Mutating a nanobody against a ChsH2 C-terminal OB-fold domain-containing protein

The target was a ChsH2 C-terminal OB-fold domain-containing protein from Pseudomonadota.

Target sequence: MENAKKSPLGVYNEHLQRGELAYQFSPEAGQPVFYPRVICPYTGSENLEWRISKGLGTVHATTVVHPAQGEPYNVCLVDLDEGFRLMSRVEDMDPMAVKIGQRVRFRAHHPGGDEAPIPVFTALEG

Starting nanobody, numbered sequentially along the chain: EVQLVESGGGLVQAGGSLRLSCVASGISIEHDMMAWYRQPPGNERDWVATIHGRMTIYADSVKGRFTVSRDNAKNTLYLQMNSLEPEDTATYYCWDEGYRIWGQGTLVTVSS

Predicted complex (target, then binder):
């Protein structure tokens, strides 16, 4: 096990730096595991594998935040085709136009400076 | 063992407020994506709200009236429900996405 000292979140963030959306998978449970963790929630073991998502998903829930200052923006829940869900946003489109059931593609967003990258999504057909 | 236990449901008049609690045991909820769902009588379970870290998202039907929050020291998820309407009548369930477990539910009845 190379890099045994890295936390699961550290491994996840390294993949994001490379433009990859990593997730964990429990071979014993046959299920994805997301948010990064040491202990499989299904079995109690440490037997979790890292996998890379193809980055394709479907909007499960969506809303528009209207801040007091600045432009409105989208917040959504995305179901990745591999069977895990994450909270994110759809970018590069009108936030009011994001719909439940919309197909989306992952992109790593780099805020700059020392901030860790975050997953975001864009319209698949865009 | 791993458990989610909801409480705080009851009978309330339209326009009233309730605060639901979901106490987790056997797991820490601090880093999990947590959600509230509800099941109106005779209907399917509908998504209400989700919290992960500092981010929250709400179904359109409850936006502006309901607030999801978390107290990590108490390992408890809350749902503050204001301006309740008869259509909010349902059994409310807590959900932990990481463990994919439900609580037992707590019934909220909103009378007109």
């Amino acid at each position: 096990m190379e890099n045994a000292k890295k936390s699961p979140l550290g491994v996840y963030n390294e993949h994001l730096q490379r433009g990859e959306l990593a997730y964990q998978f429990s071979p014993e449970a046959g299920q994805p595991v997301f948010y990064p963790r040491v202990i499989c929630p299904y079995t109690g073991s440490e037997n979790l594998e890292w996998r890379i998502s193809k980055g394709l998903g479907t909007v499960h829930a969506t809303t528009v935040v209207h801040p007091a200052q600045g432009e409105p923006y989208n917040v959504c829940l995305v179901d990745l085709d591999e069977g895990f869900r994450l909270m994110s946003r759809v970018e590069d489109m009108d936030p009011m136009a994001v719909k439940i059931g919309q197909r989306v593609r992952f992109r790593a967003h780099h805020p700059g400076g020392d901030e860790a990258p975050i997953p975001v999504f864009t319209a698949l057909e865009g | 063992e791993v458990q989610l236990v909801e409480s705080g449901g009851g009978l309330v008049q339209a326009g009233g407020s309730l605060r639901l609690s979901c106490v987790a045991s056997g797991i820490s909820i601090e880093h999990d994506m947590m959600a509230w769902y509800r099941q109106p009588p005779g209907n399917e379970r509908d998504w209400v709200a989700t919290i992960h870290g500092r981010m929250t998202i709400y179904a359109d039907s409850v936006k502006g009236r309901f607030t999801v929050s978390r107290d990590n020291a108490k390992n408890t998820l809350y749902l503050q429900m204001n301006s309740l309407e008869p259509e909010d009548t349902a059994t409310y369930y807590c959900w932990d996405e990481g463990y994919r477990i439900w609580g037992q539910g707590t019934l909220v009845t909103v009378s007109s």

No experiment stands behind the structures or binding outcomes described here; all are computed predictions.

1. Predicted affinity for the His52Arg variant went down relative to the parent sequence, meaning the best design so far, here the starting nanobody. His52 in CDR2 had rested against target Tyr35 and Met87. The variant could not be placed reliably on the target, so a poor fit for the long, charged arginine was only an inference.

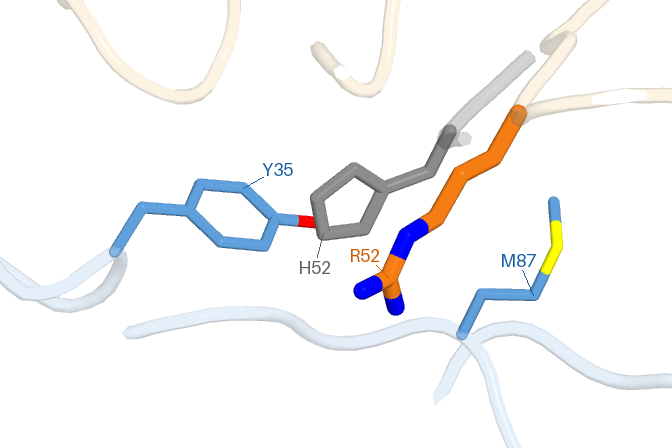
His52Arg beside target Tyr35 and Met87, with the old side chain in gray, the new one in orange and target residues in blue. Throughout, dashed lines are the polar contacts of just the one model drawn; the text follows the consensus of the predictions, so the two can differ.

2. The Tyr99Phe variant was predicted to bind less strongly than the parent sequence. Tyr99 in CDR3 had lain against target Pro41, and removing its hydroxyl left the binding arrangement uncertain. No hydrogen bond from that hydroxyl to the target had been evident, so the contacts did not explain the loss.

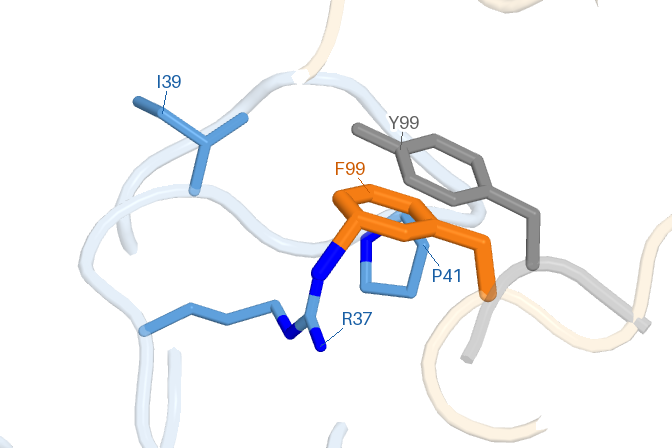
Tyr99Phe with target Arg37, Ile39 and Pro41.

3. With Tyr99Leu, the modelled interaction with the target was disfavoured. Leucine still touched target Pro41, and binder Met33 gained contact with target Leu86, but binder Arg100 lost its hydrogen bond to target Tyr42. Tyr99 may have helped to position the neighbouring part of CDR3.

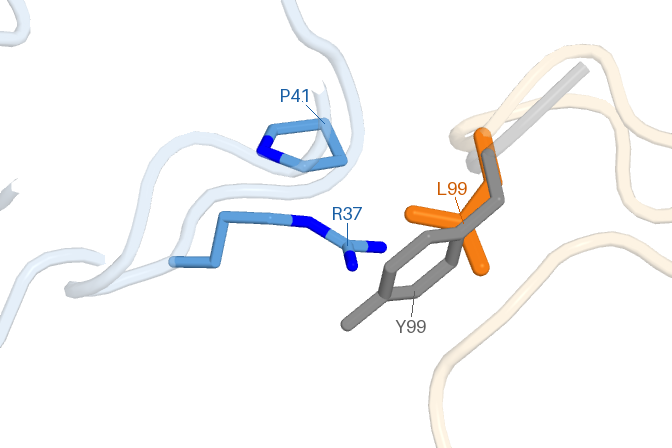
Tyr99Leu with target Arg37 and Pro41.

4. Computed affinity fell for the Gly98Ile variant. Gly98 in CDR3 had only grazed target Phe34, Arg37, Pro41 and Tyr42, whereas isoleucine pressed against Arg37 and Pro41. Binder Met33 gained contact with target Leu86, but binder His52 parted from target Tyr35, suggesting that the hydrophobic bulk shifted the nanobody.

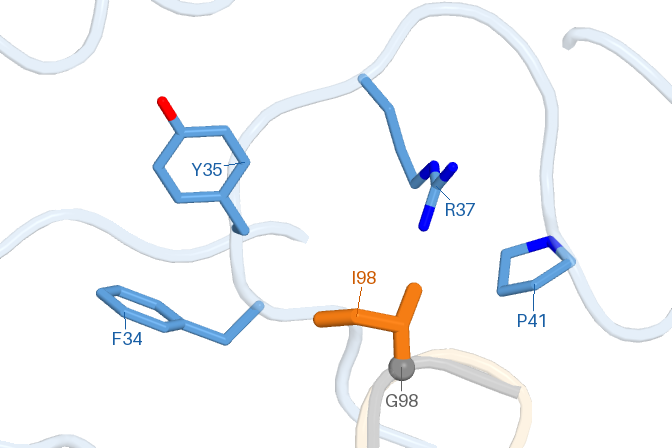
Gly98Ile with target Phe34, Tyr35, Arg37 and Pro41.

5. The Tyr58Arg/Arg100Lys variant was expected to bind about as strongly as the parent sequence, which was retained. In CDR2, Arg58 lost the tyrosine's faint contact with target Thr63. In CDR3, Lys100 stayed against target Tyr42 but lacked arginine's hydrogen bonds to target Gln31, Tyr42 and the Gly83 backbone. Either those bonds contributed little or the mutations offset each other.

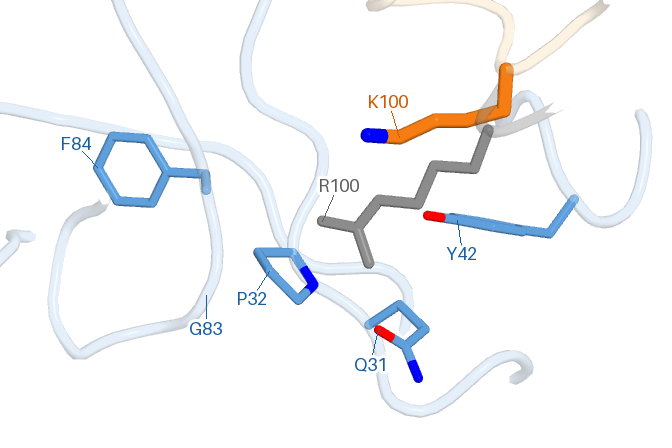
Arg100Lys with target Gln31, Pro32, Tyr42, Gly83 and Phe84.

6. Under Asp32Asn/Tyr99Leu, interaction was predicted to be disfavoured. Asp32 in CDR1 had formed a salt bridge with target Arg37, and binder Tyr99 had touched target Pro41; the variant gave no dependable model of the complex. Neutral asparagine cannot form a salt bridge, but Tyr99Leu had already fared worse alone, so the cost of removing the charge remained unknown.

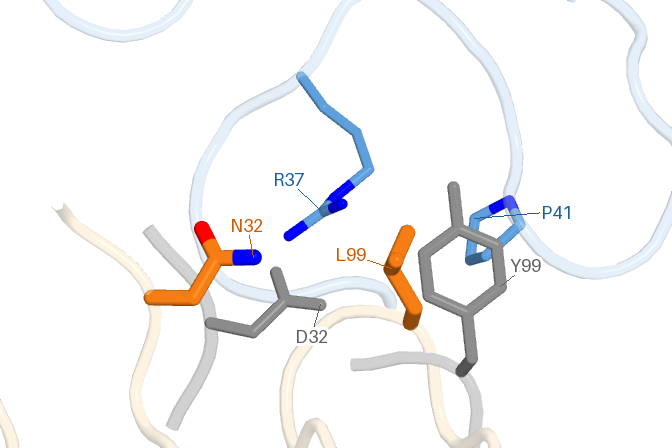
Asp32Asn/Tyr99Leu with target Arg37 and Pro41.

7. Predicted affinity for the Glu97Asp variant dropped sharply. Glu97 in CDR3 had lain along target Arg85 and formed a salt bridge with it, whereas the variant's placement was uncertain. Aspartate keeps the charge but is one methylene shorter, and in this parent sequence the extra reach may have mattered.

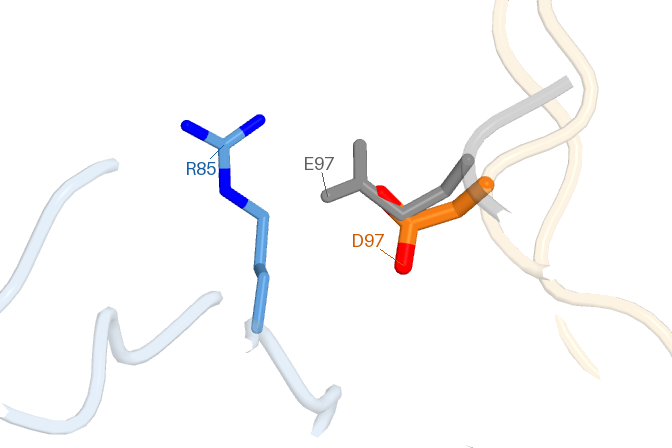
Glu97Asp with target Arg85.

8. The Arg54Gly/Gly98Asp variant was computed to bind less strongly than the parent sequence. Position 54 in CDR2 made no lasting target contact with either residue. Binder Asp98 gained a salt bridge to target Arg37, and binder Met33 reached target Leu86. These gains did not explain the decline, which could not be assigned to either mutation alone.

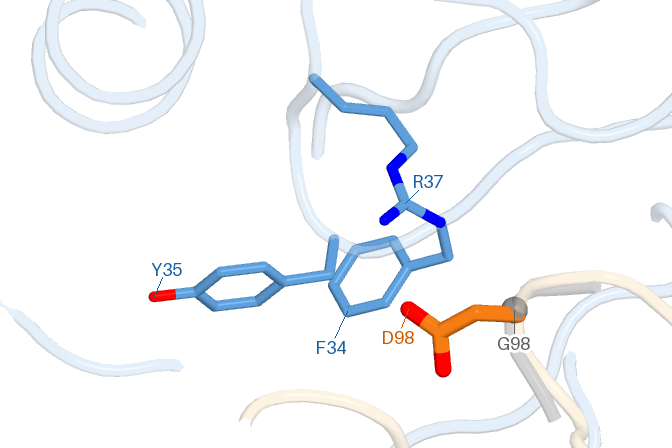
Gly98Asp with target Phe34, Tyr35 and Arg37.

9. With Ile57Met/Gly98Thr, the modelled interaction was favoured, and this variant became the parent sequence. In CDR2, Met57 kept isoleucine's contacts with target Thr63, Cys76 and Leu77, and exchanged Ala61 and Thr62 for Val75 and Met87. Its flexible side chain plausibly suited this largely hydrophobic strand surface. Binder Thr98 touched target Pro41 and made a hydrogen bond to target Arg37 and a backbone hydrogen bond to target Tyr42. Framework Tyr37 also gained a hydrogen bond to target His60. This trial alone could not divide the credit.

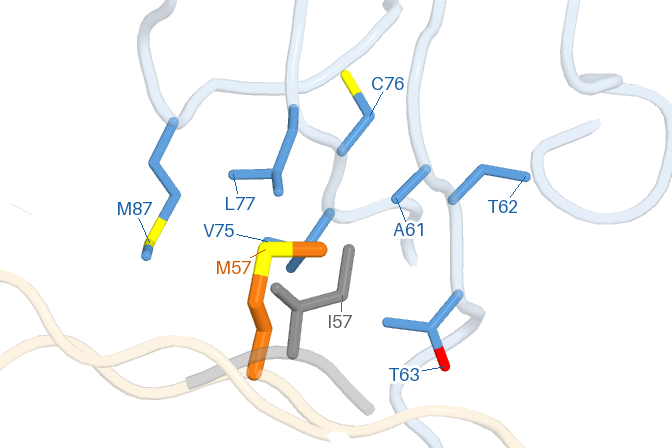
Ile57Met with target Ala61, Thr62, Thr63, Val75, Cys76, Leu77 and Met87.

10. Computed affinity for the Tyr99Ile variant fell steeply. Isoleucine met target Pro41 as tyrosine had, so the contacts offered no explanation. Touching the proline was apparently only part of what tyrosine supplied.

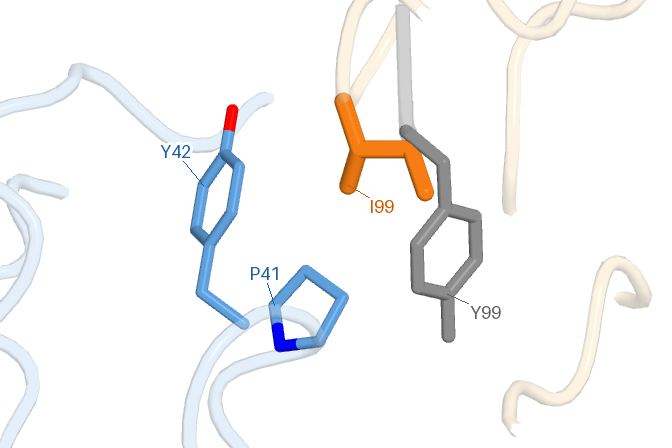
Tyr99Ile with target Pro41 and Tyr42.

11. The Glu97Tyr variant was predicted to bind far less strongly than the parent sequence. A bulky neutral ring replaced the carboxylate that had paired with target Arg85, and no convincing bound arrangement emerged. Lost charge pairing, crowding or both could have been responsible.

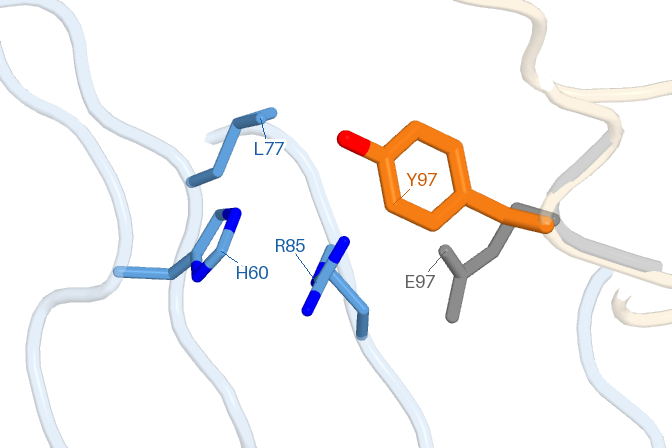
Glu97Tyr laid onto the earlier design's pose, with target His60, Leu77 and Arg85.

12. Under Thr98Ser, the predicted interaction was essentially unaffected, and threonine was kept. Serine preserved the hydrogen bond to target Arg37 but lost the contact with target Pro41 and the backbone hydrogen bond to target Tyr42. A small hydroxyl-bearing residue seemed sufficient, with or without the methyl group.

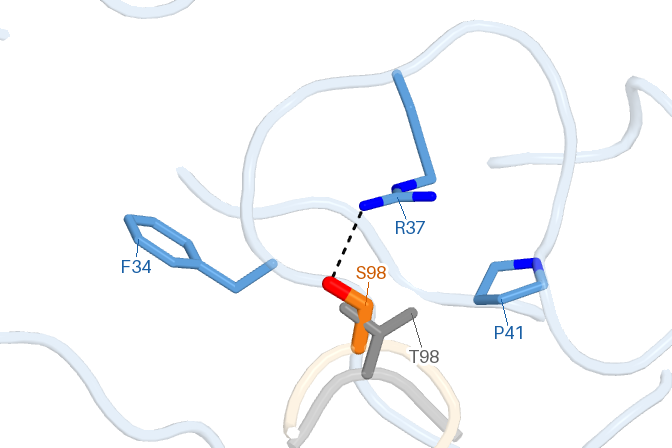
Thr98Ser with target Phe34, Arg37 and Pro41.

13. Predicted affinity for the Ala59Met variant went up, and the mutation was carried forward. Ala59 in CDR2 had made no persistent target contact, and methionine only brushed target Thr63. Elsewhere, framework Tyr37 settled against target His60. With so little direct contact, the benefit may have come from a change in how the nanobody sat.

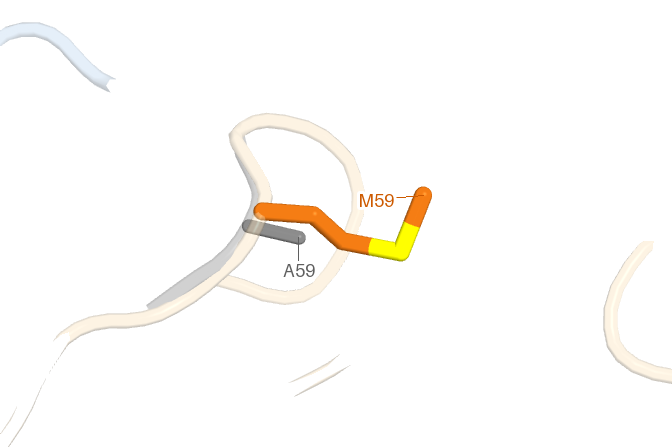
Ala59Met, with no target residue near enough to be drawn.

14. The Met57Ile/Thr98Gly variant was expected to bind far less strongly than the parent sequence. Binder Ile57 exchanged target Met87 for Thr62, while binder Gly98 gave up threonine's firm contact with target Pro41 and backbone hydrogen bond to target Tyr42. Binder Tyr37 no longer rested on target His60, and target Thr63 lost hydrogen bonds from binder Asp60 and the binder Tyr58 backbone. Either reversion could have caused this wider loosening.

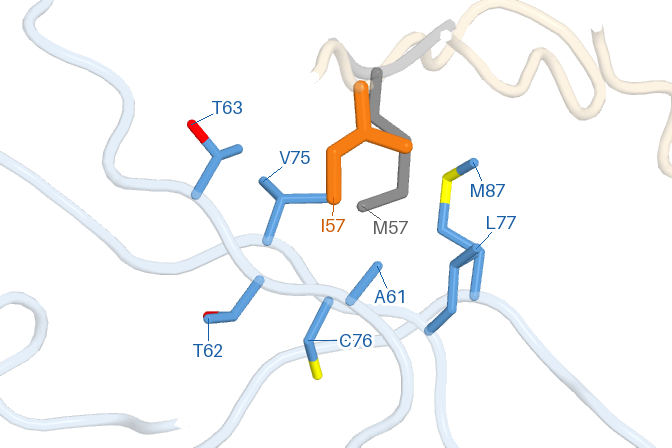
Met57Ile with target Thr62, Thr63, Val75, Cys76, Leu77 and Met87.

15. With Tyr99Val, the modelled interaction was strongly disfavoured. Valine retained the contact with target Pro41, and binder Met33 gained one with target Met87, neither of which explained the loss. Since phenylalanine, leucine and isoleucine had also fared worse, both the ring and the hydroxyl of tyrosine probably mattered.

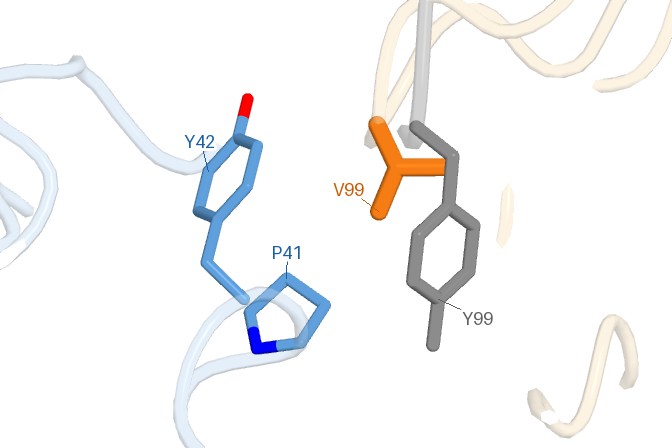
Tyr99Val with target Pro41 and Tyr42.

16. Computed affinity for the Thr98Asp variant went down. Aspartate formed a salt bridge with target Arg37 but surrendered the contact with target Pro41 and the backbone hydrogen bond to target Tyr42. Serine had shed those same contacts harmlessly, so the likelier cause was the carboxylate itself, which is costly to strip of water.

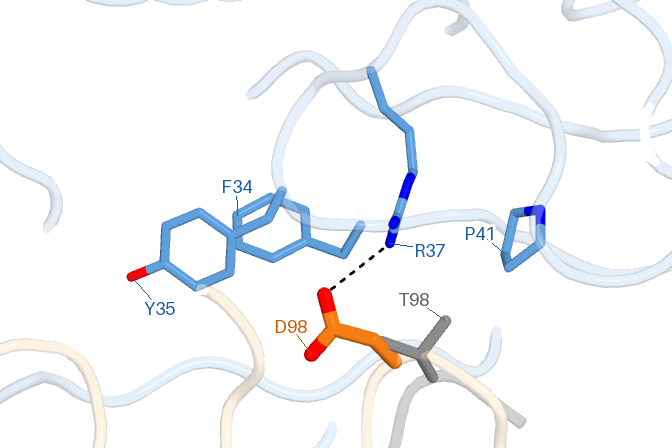
Thr98Asp with target Phe34, Tyr35, Arg37 and Pro41.

17. The Met57Ile variant was predicted to bind far less strongly than the parent sequence. Isoleucine gained target Ala61 and Thr62 but lost Met87. As in trial 14, binder Tyr37 lost its packing against target His60, and binder Tyr58 and Asp60 lost their hydrogen bonds to target Thr63. New contacts from binder Met33 to target Leu77 and Met87, and from binder Met55 to target Val75, did not compensate. This single reversion isolated the value of Met57, whose unbranched chain may have let neighbouring residues seat properly.

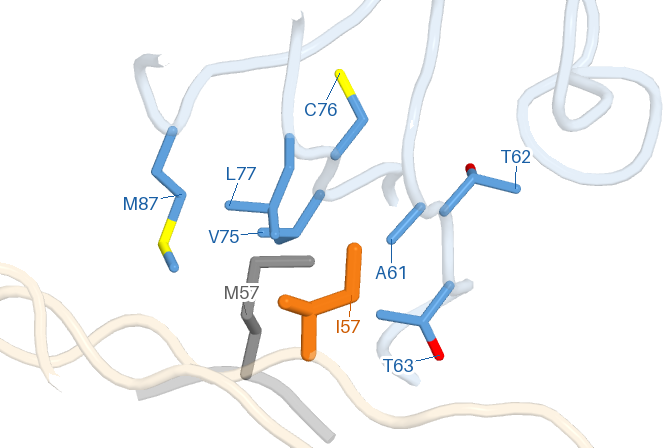
Met57Ile with target Ala61, Thr62, Thr63, Val75, Leu77 and Met87.

18. Under Tyr58Thr, interaction was predicted to be favoured, and the variant became the parent sequence. Threonine kept the backbone hydrogen bond to target Thr63, and framework Asp60 took over from framework Lys63 in packing against that residue. Binder Arg100 gained a hydrogen bond to the backbone of target Pro32. The benefit appeared indirect, perhaps reflecting threonine's smaller size or its preference for an extended backbone.

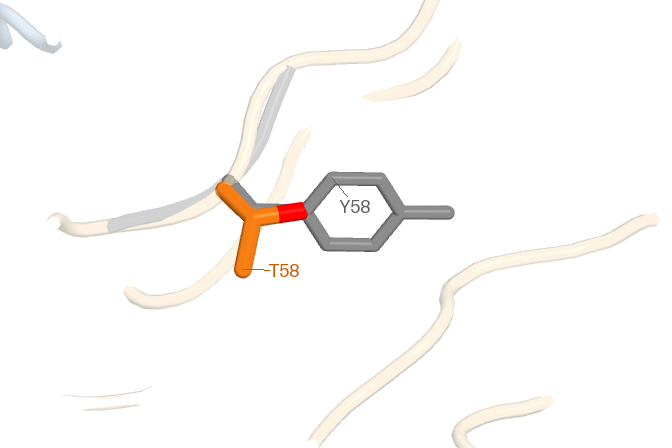
Tyr58Thr, with no target residue near enough to be drawn.

19. Predicted affinity for the Glu97Asp variant stayed about the same, and glutamate was retained. Aspartate preserved both the packing and the salt bridge with target Arg85. Framework Trp47 gained contact with target Thr63, while binder Arg100 lost hydrogen bonds to target Tyr42 and the Pro32 backbone. The same mutation had been very costly in trial 7, which suggested that the intervening changes helped the interface accommodate a shorter acid.

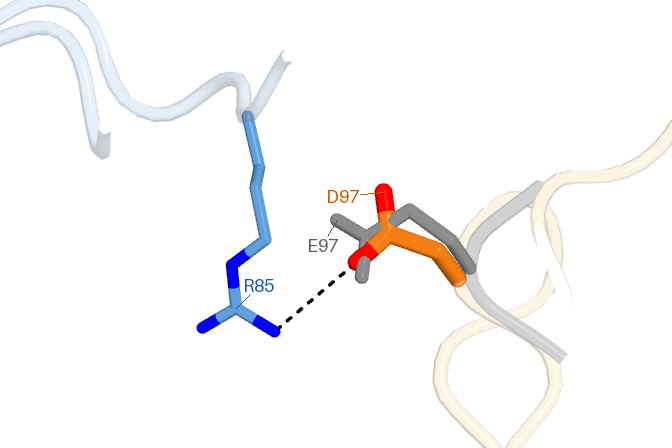
Glu97Asp with target Arg85.

The best design overall came from trial 18 and carried Ile57Met/Tyr58Thr/Ala59Met/Gly98Thr. Its predicted binding was far better than that of the starting nanobody, and its interface was modelled with confidence.

Final sequence: EVQLVESGGGLVQAGGSLRLSCVASGISIEHDMMAWYRQPPGNERDWVATIHGRMTMTMDSVKGRFTVSRDNAKNTLYLQMNSLEPEDTATYYCWDETYRIWGQGTLVTVSS

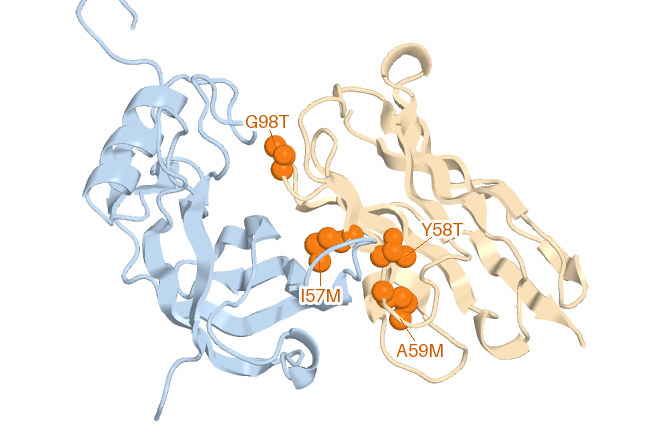
The whole final complex, with the target in pale blue, the binder in pale orange and side chains that differ from the start as orange spheres.

On the target's strands, the predictions favoured a flexible hydrophobic methionine at binder position 57, covering target Thr63, Val75, Cys76, Leu77 and Met87. Beside it they preferred threonine at 58 and methionine at 59, apparently for indirect reasons. Binder Trp47 and Thr50 shared the hydrophobic surface, binder Tyr37 hydrogen-bonded to target His60 and Arg85, and binder Asp60 and Lys63 held target Thr63 and the Val64 backbone, although none of these supporting positions was varied.

In CDR3, the predictions favoured an acid at 97 facing target Arg85, with glutamate the safer choice across parent sequences. Against the target loop bearing Pro41 and Tyr42, they preferred a small, neutral threonine or serine at 98 and tyrosine at 99. Binder Arg100 supplied hydrogen bonds nearby, though lysine was tolerated in a double mutant.

The changes to avoid, according to the predictions, were arginine in place of binder His52, isoleucine at 57, tyrosine at 97, isoleucine or aspartate at 98, and every tested replacement of Tyr99. An added salt bridge or hydrophobic contact did not by itself ensure better predicted binding.